# Minibinder design against the ascorbate-specific PTS system EIIA component

The target was the ascorbate-specific PTS system EIIA component from Spiroplasma clarkii.

Target sequence: MKYDKNLLNEYEGFTCWKEMLKTCGASLIVNNYITASYLEVIIASVIKHGPYFVVAEQVAIAHSDINLDNIKKTGVSWNILKKPCQIGDINPKAVKYLIILATTNGVEHLGFLKKFSQVFLDEAKRTEFYQIQTKEQLIIFLEKHF

Starting binder: GYEEVLDFMERIKKYIPVVVFKYYEDVLKEIYEKAIKILKEKYGDELSEENKEKLKEFEKEVEKLN

All structures and binding changes described here were computed predictions, not experimental observations.

Round 1. The first variant swapped the binder's Glu4 to Asn and Tyr15 to Phe, and the predicted call was reduced binding. Asn4 still lay against the target's Arg126. Phe15 kept the target's Phe53, Val55, Ile61, His63 and Leu113 but, lacking a hydroxyl, lost the hydrogen bond to His109. That bond was a plausible cost, although the swaps were not separated.

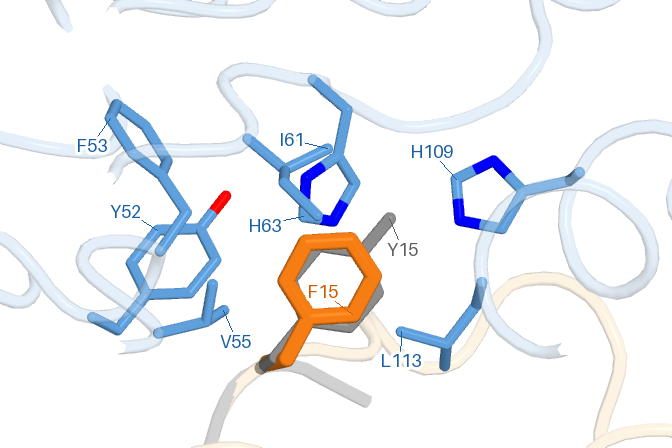
Tyr15 to Phe near the target's Val55, His63 and His109, with the old side chain gray, the new one orange and target residues blue. In every panel, a dashed line is a polar contact in that particular model; only those that persist from model to model count as bonds in the text.

Round 2. Swapping Phe8 to Leu, Val19 to Ala, Ala35 to Arg and Tyr43 to Ile amounted to a large predicted downgrade. No reliable complex emerged. In the starting binder, Phe8 on the first helix had covered the target's Val55, Phe116, Ser117, Phe120 and Leu121, while Val19 met His63, Ala35 met Leu121 and Tyr43 hydrogen-bonded to Glu123. Any of these could have suffered.

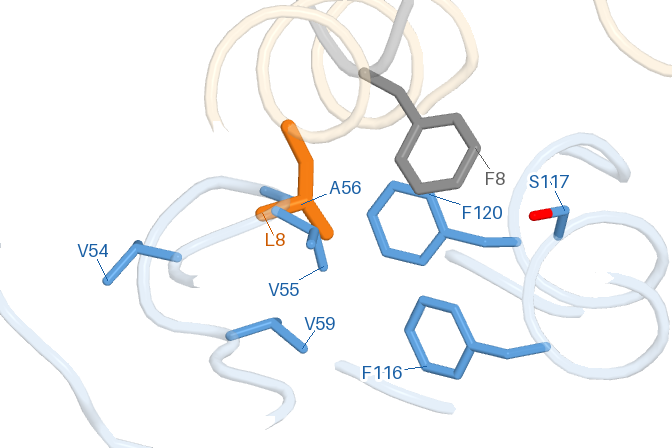
Phe8 to Leu, laid onto the earlier pose, near the target's Val55, Phe116 and Phe120.

Round 3. Arg11 to Gln with Ile12 to Tyr greatly worsened modelled binding and left the binder's placement uncertain. Arg11 had formed a salt bridge with the target's Glu57, which neutral glutamine could not replace. Ile12 had rested on the target's Val55 and Leu113, where a tyrosine ring may have been too bulky.

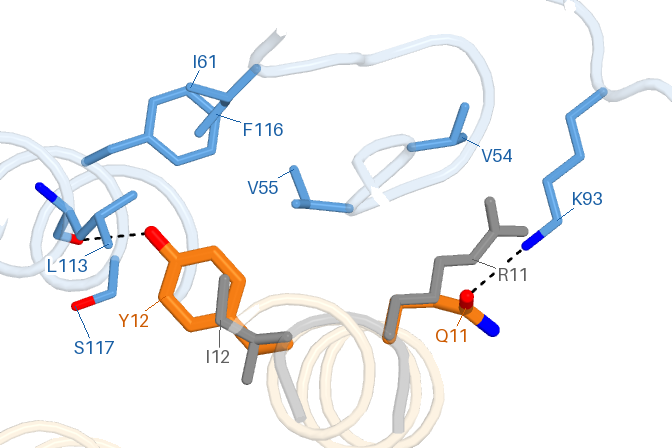
Arg11 to Gln and Ile12 to Tyr near the target's Val55, Lys93 and Leu113.

Round 4. With Tyr15 swapped to Arg and Phe21 to Met, the complex was expected to form less readily. Its geometry was unresolved. Both aromatic rings had been in contact with the target, Tyr15 in a largely nonpolar pocket and the loop residue Phe21 against Gly106 and Leu110. Charged arginine probably suited that pocket poorly.

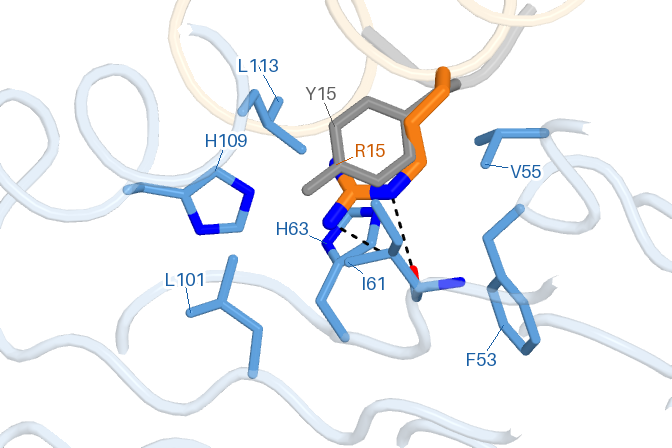
Tyr15 to Arg among the target's Phe53, Val55, Ile61, His63 and His109.

Round 5. The variant with Arg11 to Asn, Ile12 to Leu, Val20 to Arg and Glu30 to Trp enhanced predicted affinity. Asn11 gave up the salt bridge to the target's Glu57 and hydrogen-bonded to the backbone of Val55. Trp30, on the second helix, replaced a salt bridge to the target's Lys114 with contact along Lys114 and Gln118. Leu12 only grazed the target, Arg20 made no lasting contact, and the binder's Tyr24 reached the target's Leu110. The backbone bond and broad ring may have outweighed the lost charge pairs. All four swaps entered the working design.

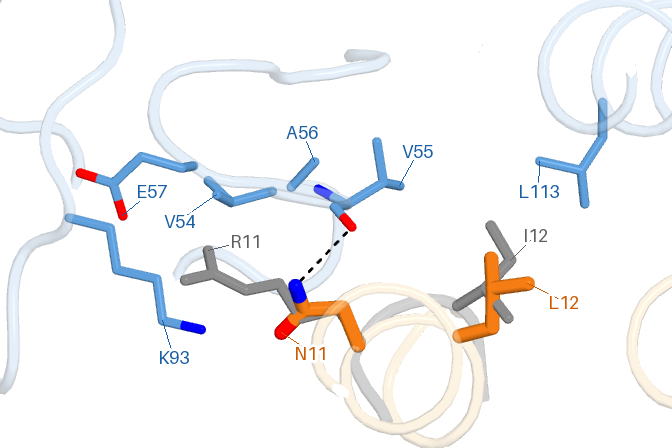
Arg11 to Asn and Ile12 to Leu beside the target's Val55, Glu57 and Leu113.

Round 6. After Asp7 to Ile and Leu12 to Tyr, predicted binding was far worse than that of the working design. No dependable arrangement was found. Both original residues had only brushed the target around Val55, so lost contacts explained little. Tyrosine at position 12 had now appeared in two heavy losses, suggesting crowding.

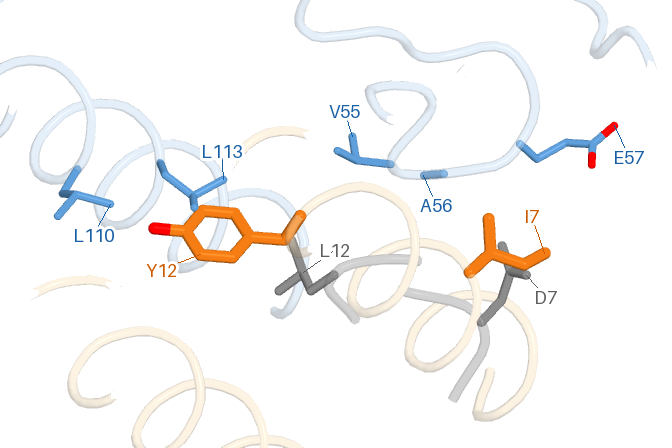
Leu12 to Tyr and Asp7 to Ile, laid onto the earlier pose, near the target's Val55, Glu57 and Leu113.

Round 7. Next came Asn11 to Asp and Tyr15 to Met, and the predicted call was sharply reduced binding. Asp11 stayed beside the target's Val55 but lost the backbone hydrogen bond, perhaps because a carboxylate could not donate one as the amide could. Met15 reached only the target's Tyr52 and Val55, abandoning most of the pocket and the bond to His109.

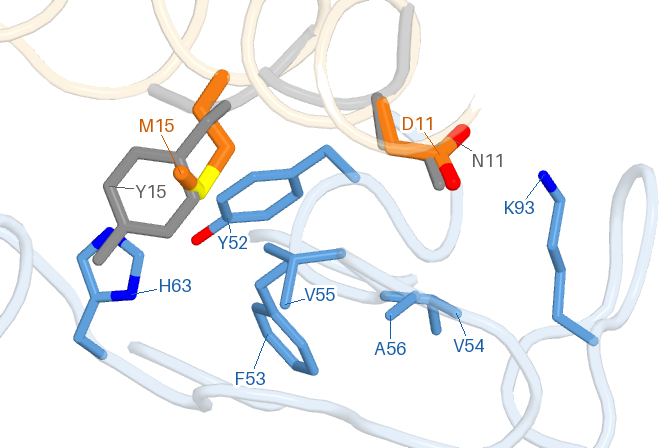
Tyr15 to Met and Asn11 to Asp near the target's Tyr52, Val55 and His63.

Round 8. Phe8 to Gly with Trp30 to Thr was a large downgrade to modelled binding. The binder found no convincing position. Glycine left nothing to cover the target's Phe116 and Phe120 patch and may have weakened the first helix, while threonine was probably too short to span the target's Lys114 and Gln118.

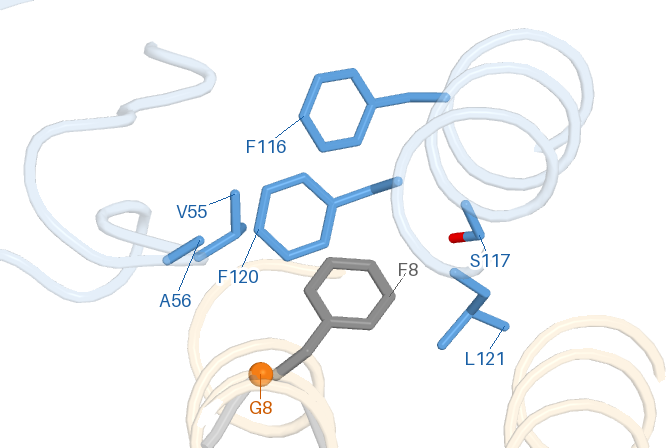
Phe8 to Gly, laid onto the earlier pose, facing the target's Phe116, Phe120 and Leu121.

Round 9. Val18 to Glu and Val19 to Ser, both in the binder's loop, improved predicted binding. The valines had been making little contact. Glu18 formed a salt bridge with the target's Lys48 and lay against His49, while Ser19 hydrogen-bonded to Asp65. The binder's Pro17 also settled against the target's His49 and Tyr52, and Tyr15 gained a backbone hydrogen bond with His63. Polar side chains seemed to suit this charged edge, and both were carried forward.

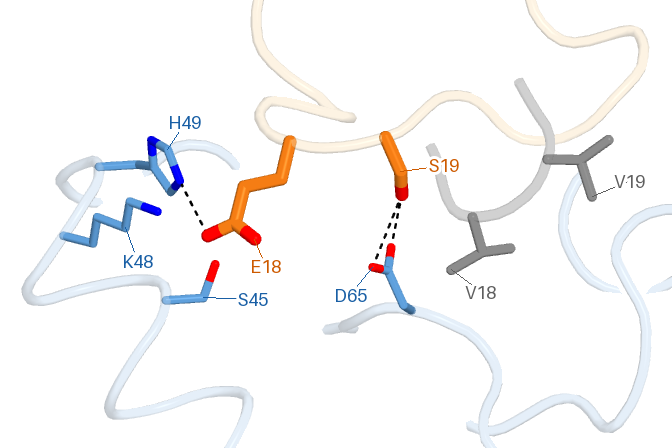
Val18 to Glu and Val19 to Ser near the target's Lys48, His49 and Asp65, with the old binder laid onto the new pose.

Round 10. With Ile16 swapped to Gln and Tyr23 to Asp, the complex was expected to form much less readily. No trustworthy structure resulted. These loop residues had only skimmed the target's His63 and Leu110, respectively, so their contacts did not explain a loss of this size.

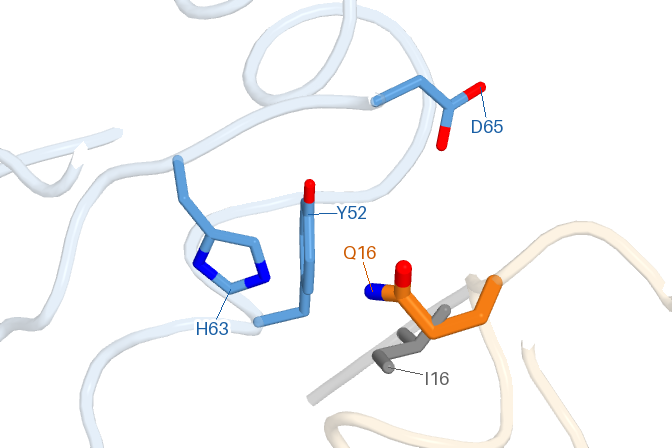
Ile16 to Gln near the target's Tyr52, His63 and Asp65.

Round 11. Ile16 to Gln, this time with Pro17 to His, was predicted to enhance affinity. Gln16 made no persistent target contact, His17 kept proline's partners, the target's His49 and Tyr52, and the binder's Phe21 gained contact with the target's His63. The loop may have settled more favorably. Since Gln16 was tolerated here, Asp23 became the likelier cause of the previous loss. Both swaps joined the working design.

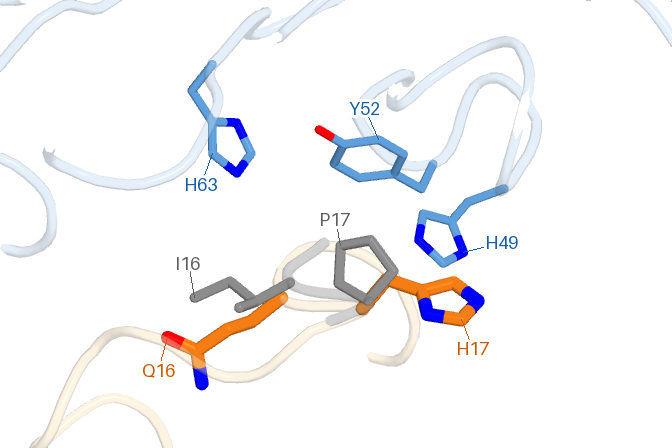
Pro17 to His and Ile16 to Gln near the target's His49, Tyr52 and His63.

Round 12. After Tyr15 to Phe and Phe21 to Gln, modelled binding fell far below that of the working design. Phe15 stayed in the pocket but lost the hydrogen bonds with the target's His109 and His63. Gln21 held none of the contacts that Phe21 had made with the target's His63, Ile66, His109 and Leu110. Losing that ring may explain why the drop exceeded the one in round 1.

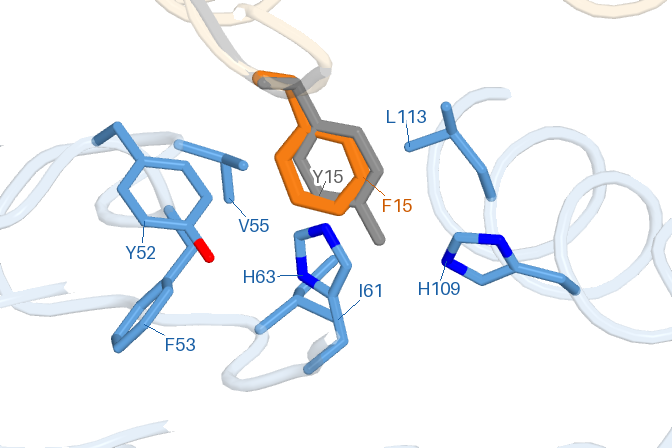
Tyr15 to Phe among the target's Phe53, Val55, His63, His109 and Leu113.

Round 13. For Tyr23 to His with Ala35 to Ser, the predicted call was essentially no change. His23 brushed the target's Leu110 as tyrosine had, and Ser35 sat more loosely against the target's Leu121 than alanine. Both positions appeared to tolerate modest changes, but neither swap was kept.

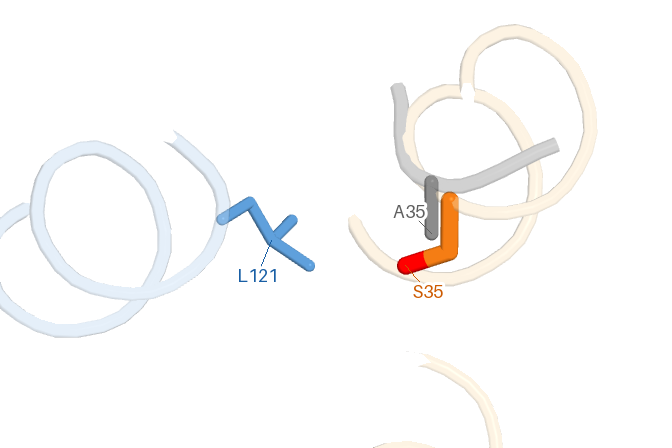
Ala35 to Ser beside the target's Leu121.

Round 14. Leu12 to Tyr, Tyr15 to Phe, Arg20 to His and Trp30 to Thr together made a large predicted downgrade. The complex could not be placed reliably. Arg20 had only grazed the target's Asp65, while the other three swaps had each appeared in earlier losses. Crowding at position 12, the missing hydroxyl and the missing tryptophan ring could all have contributed.

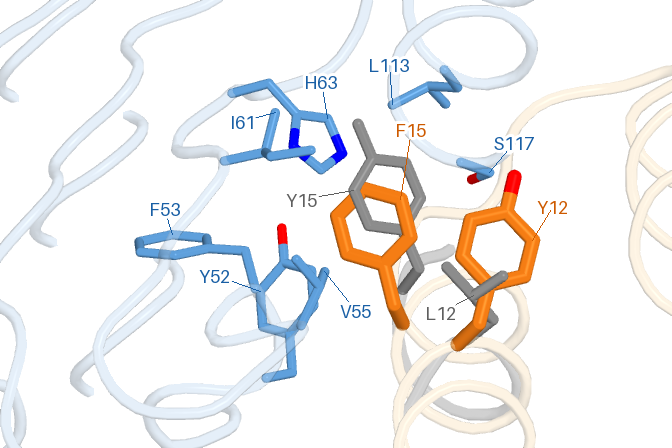
Tyr15 to Phe and Leu12 to Tyr near the target's Val55, His63 and Leu113.

Round 15. Phe8 to Leu with Phe21 to Tyr worsened predicted binding. Leu8 kept the target's Val55, Ser117 and Leu121 but no longer reached Phe116 or Phe120. Tyr21 retained its predecessor's partners and added a hydrogen bond to the target's His109, while the binder's Ile31 lost contact with the target's Leu113. The lost aromatic contacts at position 8 seemed the likelier cost, though Tyr21 was never tested alone.

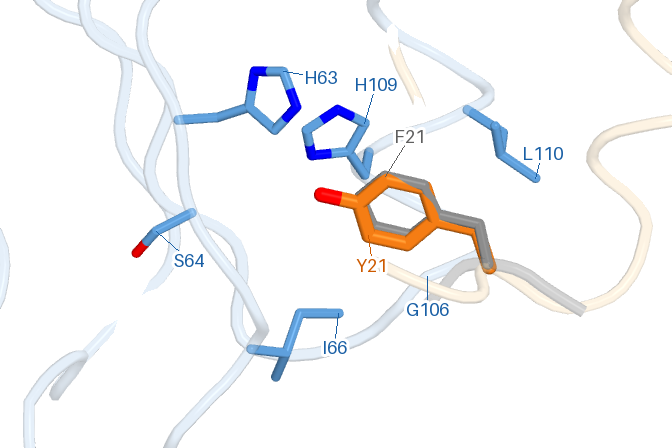
Phe21 to Tyr among the target's His63, Ile66, His109 and Leu110.

Round 16. With Glu4 to Lys, Phe8 to Asp, Lys14 to Arg and His17 to Asn, the complex was expected to form far less readily. No credible binding position remained. In the earlier geometry, Asp8 would have put a charge against the target's nonpolar patch, and Lys4 would have faced the like-charged Arg126. The swaps at 14 and 17, near the target's Tyr52, could not be judged separately.

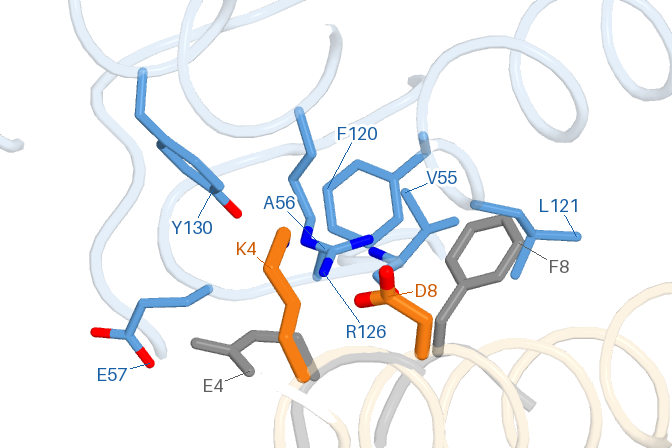
Phe8 to Asp and Glu4 to Lys, laid onto the earlier pose, near the target's Phe120, Leu121 and Arg126.

Round 17. Lys34 to Glu with Tyr43 to Trp greatly reduced predicted affinity. Position 34 only skimmed the target's Leu121 either way. Trp43 lay against the target's Glu123 but lost tyrosine's hydrogen bond to it. Farther off, the binder's Tyr15, His17 and Ile31 each lost an interaction, suggesting a wider shift that the local contacts did not fully explain.

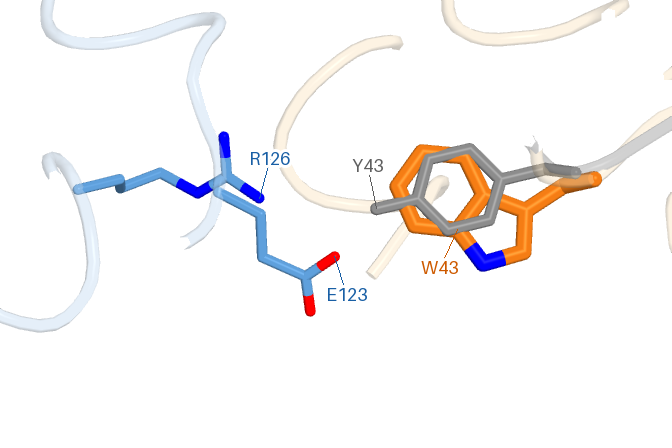
Tyr43 to Trp near the target's Glu123 and Arg126.

Round 18. After Glu4 to Asn, Lys14 to Glu, Phe21 to Asn and Tyr43 to Arg, predicted binding was far worse than that of the working design. Contacts at positions 4 and 14 changed little. Asn21 lost its hold on the target, as glutamine had, and Arg43 made no stable contact with the target's Glu123 despite its opposite charge. Those two losses probably outweighed a new hydrogen bond from the binder's Gln16 to the target's His63.

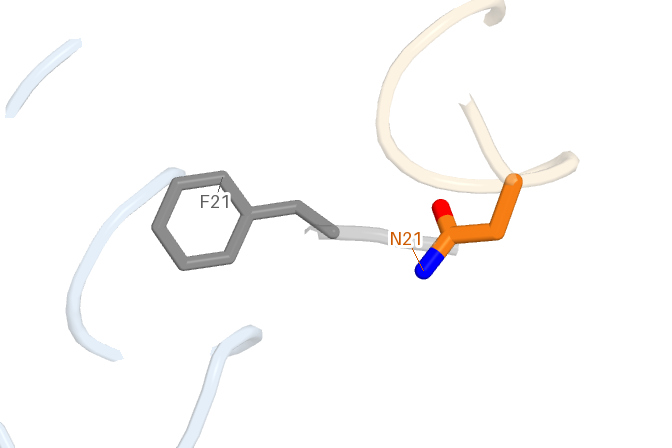
Phe21 to Asn, with the old binder laid onto the new pose and no target residue close enough to be drawn.

The best design overall came from round 11. It carried Asn11, Leu12, Gln16, His17, Glu18, Ser19, Arg20 and Trp30, had a confidently modelled interface, and was predicted to bind far better than the starting binder.

Final binder: GYEEVLDFMENLKKYQHESRFKYYEDVLKWIYEKAIKILKEKYGDELSEENKEKLKEFEKEVEKLN

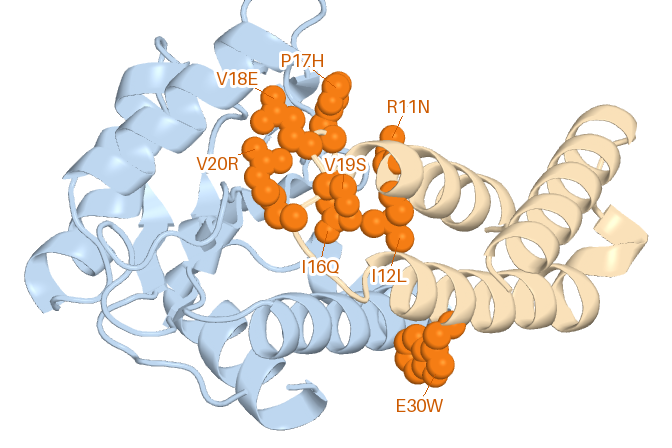
The final complex, with the target pale blue, the binder pale orange and side chains that differ from the start as orange spheres.

The predictions favored three aromatic anchors on the binder: Phe8 against the target's Phe116 and Phe120, Tyr15 in the Val55, Ile61 and Leu113 pocket with its hydrogen bond to His109, and Phe21 against Ile66 and Leu110. Every variant that replaced one of them fared worse, as did every variant that replaced Tyr43, the hydrogen-bond partner of the target's Glu123. Swaps always came in groups, so each position's role remained an inference.

Around those anchors, the predictions favored a neutral amide at binder position 11 for the target's Val55 backbone, an aliphatic residue at 12, and a broad ring at 30 along the target's Lys114 and Gln118. They also favored a polar loop, with Glu18 paired to the target's Lys48 and His17 beside His49 and Tyr52. They weighed against tyrosine at 12, smaller or charged residues at 8, losing the hydroxyl at 15, polar amides at 21 and, more tentatively, aspartate at 23.